# Designing a minibinder for a lipocalin-like domain-containing protein from Nonlabens

Target sequence: MEVLSGIWKGYYEYGLGYDLPYFGERVKIEYHLDFKNFNLTGTTYEEPSEFSVDSKGSIDGFIEDTLVSFTKKYPIYPTVNENGSIELKPGELIVNHTGYYDRERQSIYGLWTINNPDTVNEEYEMQQSEGIWLVSKE

Starting binder: MRELRARFEADGVMIEIYEYNGYTVITELFKDDGEVLVYELDYYNDDGELVYQYTSRHDFDTGEVEKSFEDF

Folding the sequences together gives this model.
């Protein structure tokens, strides 16, 4: 059995639900994972860029056989003001991850989603943004 | 605005069907030939015609990344 705990490096890519300049852009990431009894926890780091979230995140979820499921949470919620500037608000950005473990390559990969299930202005209408992610153990 | 209609997952393949800005978008994440991770978005208009396709590919062996966007 491969040891799953350790440092995993890769990227995420913005996909459906994003406009340019974000759509198709990748952000380099590094996950420091701890794996015990199917439970997956860890911390996340992103290489600073125009498209990265300038904050550490936390991971909580599981890997069972080839199935991977976890949430990544950031302690801040970036918003874009009307004038284009970025305002960081206290809050929690939650990114859901689902995917697969490729044992041969020691990689995990899949889709991520951000759900906006309730917008008061649009009433009970689900909005999702998604992308892909991939990290490999060093 | 994006609204998920269906999601199917099996054996390392994920397929989703979305309604997005008047398009039906079929998304697919899979490994081509076991070696290349592929994220593909196919946009269909009201007549069921494919009008846009985005593909993002990552080759596990070389590390090469290839992205394309096609307008039909």
């Amino acid at each position: 059995m491969e040891v799953l705990s350790g440092i995993w490096k890769g990227y995420y890519e913005y996909g459906l639900g994003y406009d340019l300049p974000y759509f198709g852009e990748r952000v380099k990431i590094e996950y420091h994972l701890d794996f015990k009894n199917f439970n997956l926890t860890g911390t996340t780091y992103e290489e600073p860029s125009e498209f990265s979230v300038d904050s550490k995140g936390s991971i909580d979820g599981f890997i069972e056989d080839t199935l991977v499921s976890f949430t990544k949470k950031y302690p801040i919620y970036p918003t874009v003001n009307e004038n284009g500037s970025i305002e960081l608000k206290p809050g929690e950005l939650i990114v859901n991850h689902t995917g697969y473990y490729d044992r041969e390559r020691q990689s995990i990969y899949g889709l991520w989603t951000i759900n906006n299930p309730d917008t008061v202005n649009e009433e009970y209408e689900m909005q999702q943004s998604e992308g892909i992610w991939l990290v490999s153990k060093e | 605005m994006r609204e998920l209609r269906a999601r199917f997952e099996a054996d390392g393949v994920m397929i989703e069907i979305y309604e997005y800005n008047g398009y039906t978008v079929i998304t697919e994440l899979f490994k081509d030939d076991g070696e290349v991770l592929v994220y593909e978005l196919d946009y269909y208009n009201d007549d069921g015609e494919l009008v846009y396709q985005y593909t993002s590919r990552h080759d596990f062996d070389t590390g090469e990344v290839e992205k394309s966007f096609e307008d039909f």

All structures and binding outcomes here come from computer predictions, not measurements.

## Variant 1

Problem: Binder F60, in a loop, rests against target R105 and L134. What's the predicted binding verdict on F60->L?

Solution: Favorable: stronger binding is predicted, and the change is kept. Leucine touches the same residues, while binder L29 gains contact with target I132. A smaller hydrophobic side chain may fit more easily here, though the contacts give no clear reason.

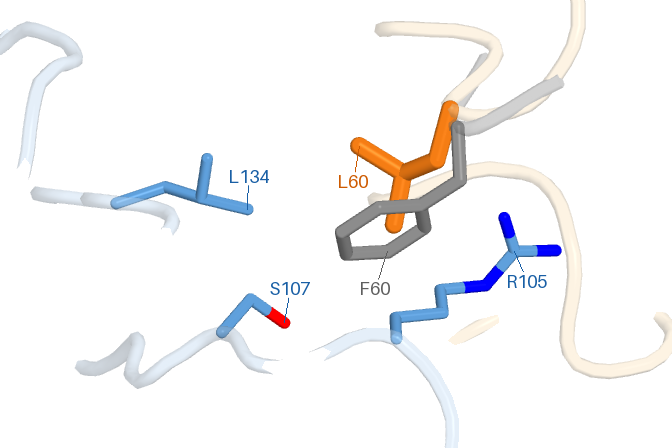
F60->L beside target R105 and L134, with the old side chain gray, the new one orange and target residues blue. The close-ups each come from a single predicted structure, whose polar contacts are dashed; the text goes by what most predictions agree on, which may be fewer bonds.

## Variant 2

Problem: Binder M14, on the second strand, lies against target T98, Y100 and L111. If we introduce M14->I, does predicted binding go down?

Solution: No, it goes up, making this the best design so far. Isoleucine still meets target Y100 and L111. The binder's backbone gains hydrogen bonds from A10 and V13 to target Y100, and from G12 to target Y109. Branched isoleucine favors strands and may steady this stretch against the target.

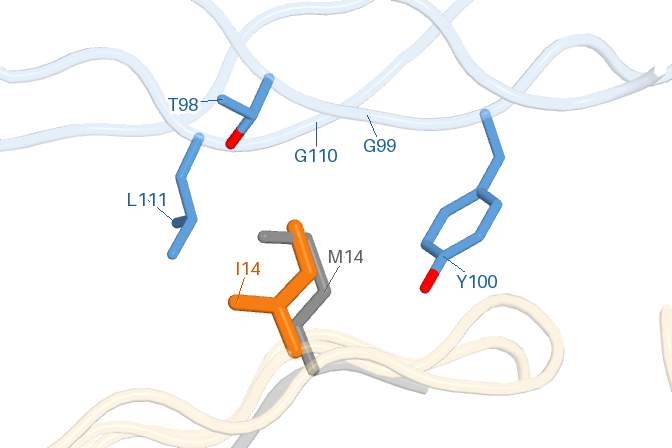
M14->I near target T98, Y100 and L111.

## Variant 3

Problem: Binder E16 touches target L111 and sits near the like-charged E130. Binder K31 forms a salt bridge with target D102, contacts Y109 and lies near the positive R105. What happens to binding with E16->R and K31->Q?

Solution: Predicted binding is roughly unchanged, so neither change is kept. Binder R16 still touches target L111, and binder Q31 hydrogen-bonds to target D102 while staying against Y109. Removing the like-charge pairings may offset losing the salt bridge.

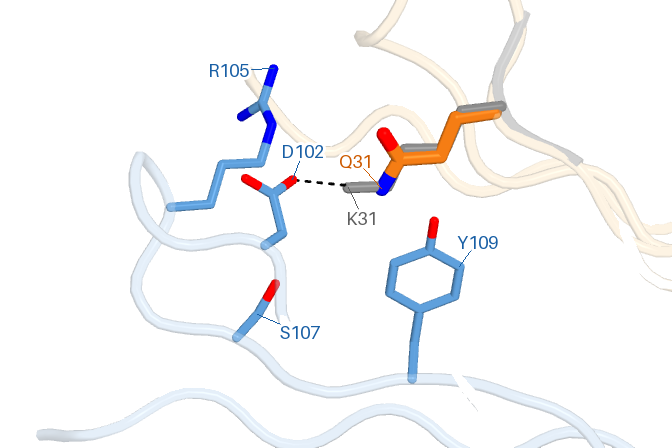
K31->Q among target D102, R105 and Y109.

## Variant 4

Problem: Binder A10 hydrogen-bonds through its backbone to target Y100, and binder H58 leans on and hydrogen-bonds to target Y11. Do A10->L and H58->M impair binding?

Solution: Yes, predicted binding is impaired, and both are dropped. Binder L10 keeps the backbone bond, but M58 leaves target Y11 for L134, and binder S56 loses its hydrogen bond to target R26. Losing these polar links is a plausible cause, although the two changes cannot be separated.

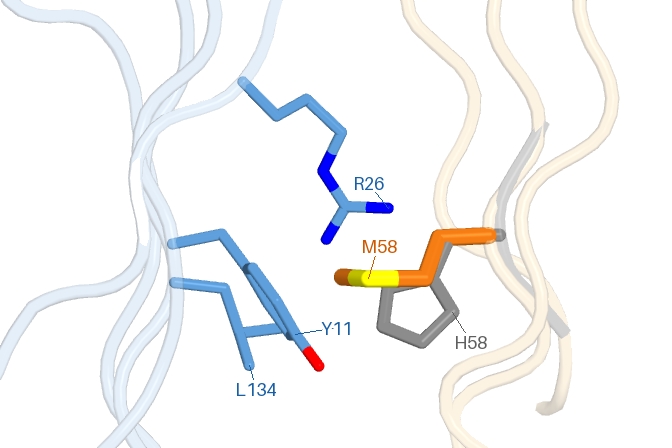
H58->M near target Y11, R26 and L134.

## Variant 5

Problem: Binder Y39, on the fourth strand, contacts target G15, L111 and I132 and hydrogen-bonds to E130 and the L16 backbone. Binder Y54 touches target F23 and hydrogen-bonds to E13. What is the binding consequence of Y39->F with Y54->M?

Solution: Greatly reduced binding is predicted, so the pair is discarded. Binder F39 retains only target I132, and binder M54 only target F23. Neither replacement has a hydroxyl, and the vanished hydrogen bonds probably explain the fall, though each tyrosine's share is unknown.

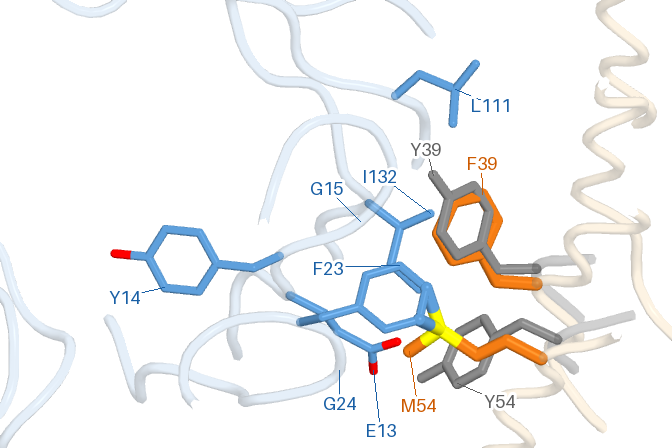
Y39->F and Y54->M with target E13, G15, F23, L111 and I132.

## Variant 6

Problem: Binder L4, on the first strand, grazes target M126 and Q128, while binder D11, in a loop, brushes target Y100. What's the verdict on L4->H with D11->V?

Solution: Unfavorable: weaker binding is predicted, and neither is kept. Binder H4 finds no lasting partner, and V11 remains only lightly against target Y100. Binder G12 loses its backbone bond to target Y109. The cost may be indirect, since aspartate often suits tight turns better than valine does.

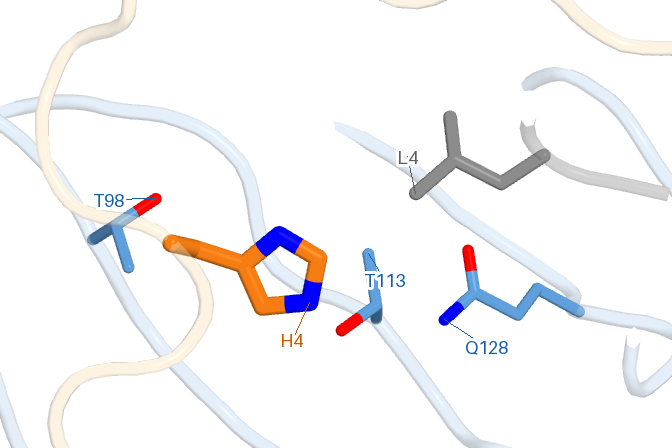
L4->H near target T98, T113 and Q128, with the old binder superimposed on the new pose.

## Variant 7

Problem: Binder R2, on the first strand, hydrogen-bonds to target S129. Binder E16 touches target L111 near the negative E130. If we introduce R2->L and E16->R, does predicted binding drop?

Solution: No, it rises, and both changes enter the best design so far. Binder L2 nestles against target L16, Q128 and S129. Binder R16 keeps target L111 without repelling E130, which now hydrogen-bonds to binder T27. Added hydrophobic contact and relieved repulsion could both help, but this variant cannot divide the credit.

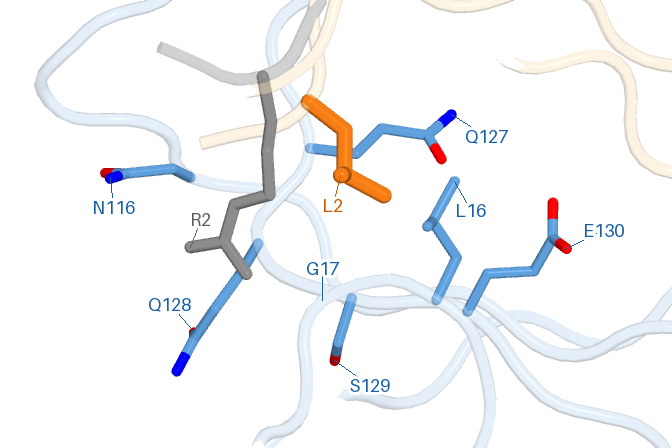
R2->L beside target L16, Q128 and S129.

## Variant 8

Problem: Binder R5, on the first strand, has no consistent contact with the target. What happens to binding if we go with R5->I?

Solution: Predicted binding gets weaker, so arginine stays. Isoleucine finds no partner either. Elsewhere, binder H58 gains target I132 and L134, while binder S56 loses its hydrogen bond to target R26. The binder may sit a little differently, but local contacts do not explain the result.

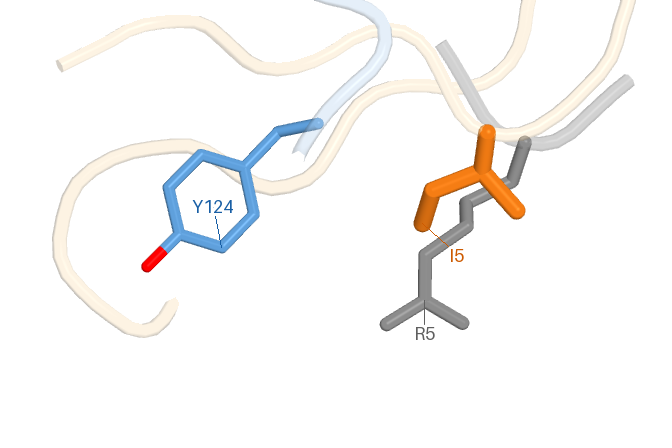
R5->I with target Y124.

## Variant 9

Problem: Binder L29, on the third strand, sits against target G110, L111 and I132. Does L29->I impair binding?

Solution: No; predicted binding is left intact, and with no gain, leucine stays. Isoleucine keeps target L111 and I132 and exchanges G110 for Y109. This hydrophobic patch seems to accept either shape at the same size.

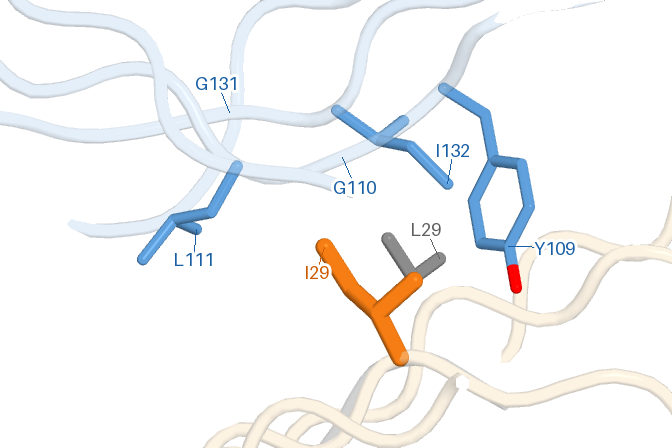
L29->I against target Y109, G110, L111 and I132.

## Variant 10

Problem: On the binder's fourth strand, L37 contacts target Y109 and L134, and L41 contacts target L16 and F23. What is the binding consequence of L37->W with L41->S?

Solution: Sharply reduced binding is predicted, and both are dropped. Binder W37 spreads over target Y11, Y109, I132, W133 and L134, but binder S41 loses touch with the target. Binder V13 also loses its backbone bond to target Y100. Serine may leave a hydrophobic gap, tryptophan may crowd the interface, or both.

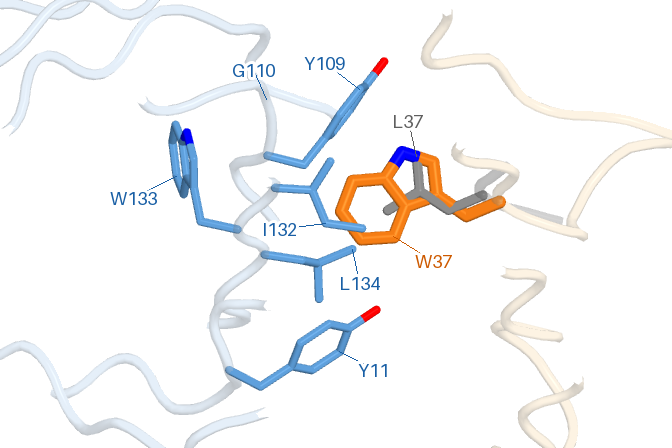
L37->W among target Y11, Y109, I132, W133 and L134.

## Variant 11

Problem: Binder E9 hydrogen-bonds to target T98, and binder Y43 rests on target L16. What's the verdict on E9->R with Y43->N?

Solution: Unfavorable: the model predicts weaker binding, so neither is kept. Binder R9 only skims target L67, G99 and Y100, and binder N43 has no stable contact. Binder Y20 also comes away from target L16 and G17. Uncovering the hydrophobic target L16 may be costly, though the charge reversal could contribute.

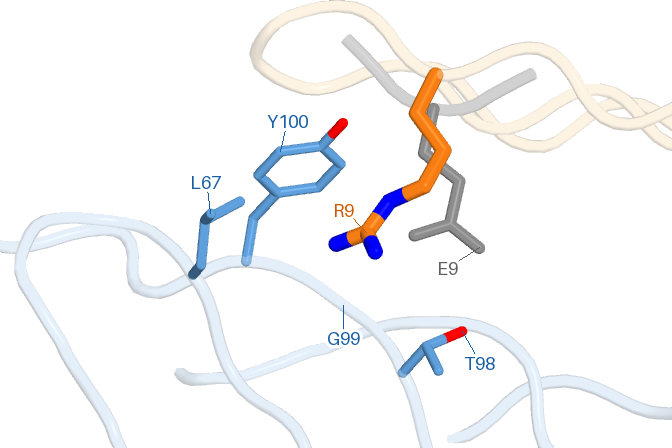
E9->R near target L67, T98, G99 and Y100.

## Variant 12

Problem: Binder L2 lies against target L16, Q128 and S129. If we introduce L2->R, does predicted binding go down?

Solution: Yes, it drops, so leucine stays. Arginine touches target G17 and hydrogen-bonds to S129 and the Q128 backbone, but gives up target L16. This single change shows that leucine contributes to the gain in variant 7, probably because covering target L16 is worth more than those hydrogen bonds.

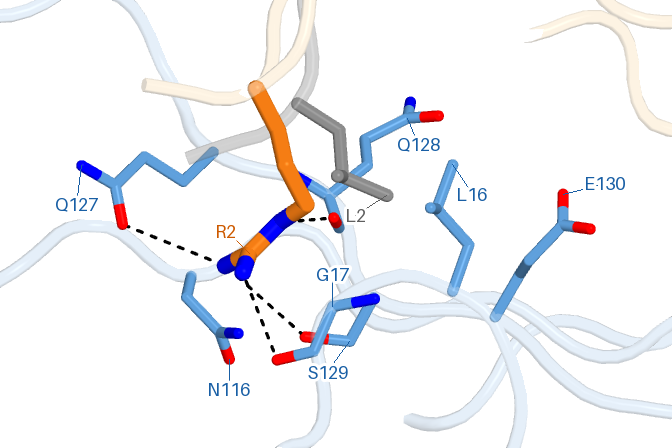
L2->R beside target L16, G17, Q128 and S129.

## Variant 13

Problem: Binder E9, on the first strand, hydrogen-bonds to target T98. What happens to binding if we go with E9->T?

Solution: Nothing really; predicted binding is about the same, and glutamate stays. Threonine trades the hydrogen bond for contact with target Y100. The bond thus looks replaceable, suggesting that the loss in variant 11 comes from the incoming arginine or from Y43->N.

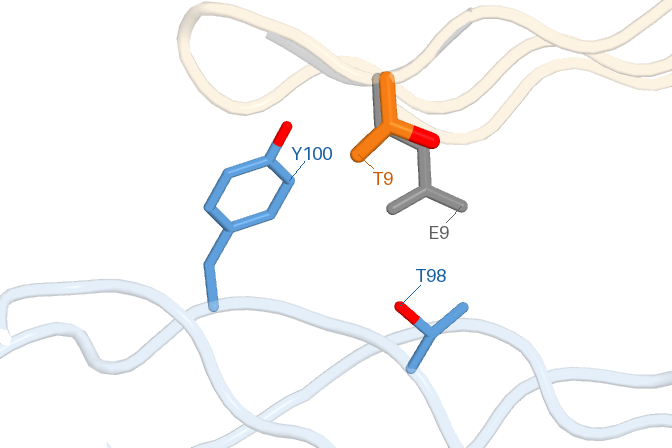
E9->T near target T98 and Y100.

## Variant 14

Problem: Binder L2 contacts target L16, Q128 and S129, and binder L29 contacts target G110, L111 and I132. Do L2->I and L29->W impair binding?

Solution: Yes, predicted binding suffers, and both are discarded. Binder I2 keeps target L16 and shifts to G17 and Q127, forming a backbone bond with the latter. Binder W29 gains target Y100 and Y109 but leaves I132. Binder A10 and V13 lose their backbone bonds to target Y100. The large ring may displace that stretch, though isoleucine could share the cost.

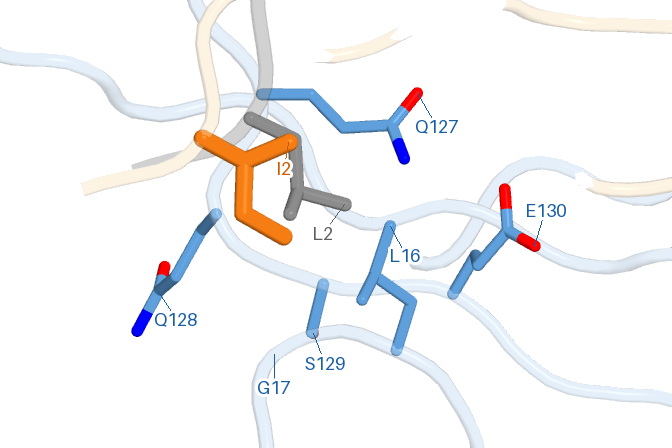
L2->I beside target L16, G17 and Q127.

## Variant 15

Problem: Binder R16 touches target L111. Binder Y39 meets target G15, L111 and I132 and hydrogen-bonds to E130 and the L16 backbone. What is the binding consequence of R16->E with Y39->R?

Solution: Much reduced binding is predicted, so neither is kept. Binder E16 makes no lasting contact, and binder R39 swaps all the tyrosine's interactions for a salt bridge with target E13. The backbone bonds from binder A10 and V13 to target Y100 also disappear. Together with variant 5, this suggests Y39 is an anchor, although it is never changed alone.

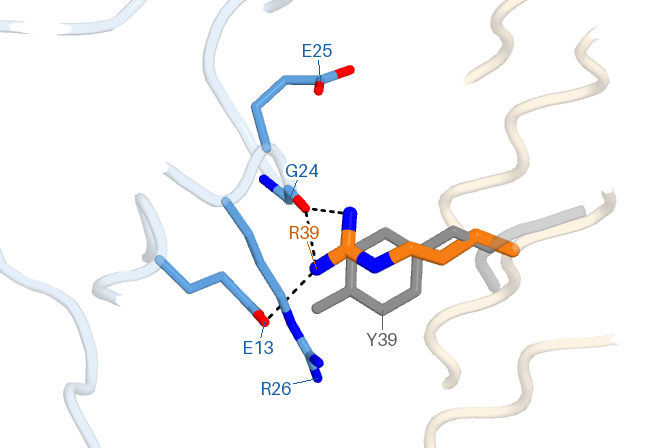
Y39->R near target E13 and R26, with the old binder superimposed on the new pose.

## Variant 16

Problem: Binder V13 hydrogen-bonds through its backbone to target Y100, and binder L29 rests against target G110, L111 and I132. What's the verdict on V13->F with L29->W?

Solution: Unfavorable: weaker binding is expected, and both are dropped. Binder F13 loses the bond and merely grazes target Y100. Binder W29 adds target Y100 and Y109, but binder I14 loses target T98 and G110. As in variant 14, tryptophan may crowd its neighbors, though phenylalanine could also be responsible.

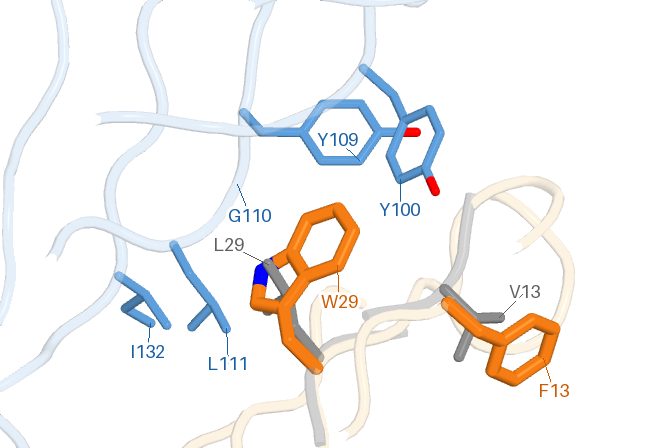
L29->W and V13->F beside target Y100, Y109, L111 and I132.

## The resulting design

The best design overall is variant 7, carrying R2->L, M14->I, E16->R and F60->L. It is predicted to bind far better than the starting binder, with a confidently modelled interface.

Final binder: MLELRARFEADGVIIRIYEYNGYTVITELFKDDGEVLVYELDYYNDDGELVYQYTSRHDLDTGEVEKSFEDF

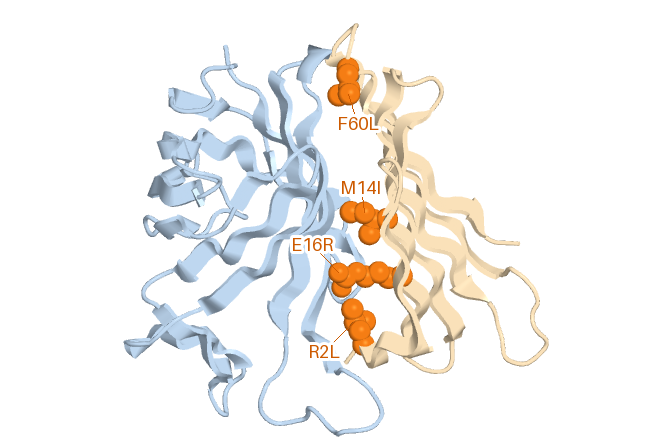
The whole final complex, with the target pale blue, the binder pale orange and the changed side chains as orange spheres.

## What does this target want from a binder?

The predictions favor hydrophobic cover for target L16, supplied by binder L2, Y18, Y20, V25, L41 and Y43. At binder position 2, leucine beats arginine. Over target Y100, Y109, L111, I132 and L134, they favor medium-sized aliphatic side chains on the binder: isoleucine at 14, leucine or isoleucine at 29, and leucine at 37. Leucine also beats phenylalanine at binder position 60, beside target R105.

The favored designs keep rings that also hydrogen-bond: binder Y39 to target E130 and the L16 backbone, binder Y54 to target E13, and binder H58 to target Y11. They preserve the binder's backbone bonds to target Y100. Binder position 9 accepts glutamate or threonine, while arginine's own benefit at 16 remains uncertain.

The predictions disfavor isoleucine at binder position 5, despite its lack of contacts. On evidence from paired changes, they also argue against replacing binder Y39 or Y54, putting tryptophan at 29 or 37, and placing small polar residues at 41 or 43.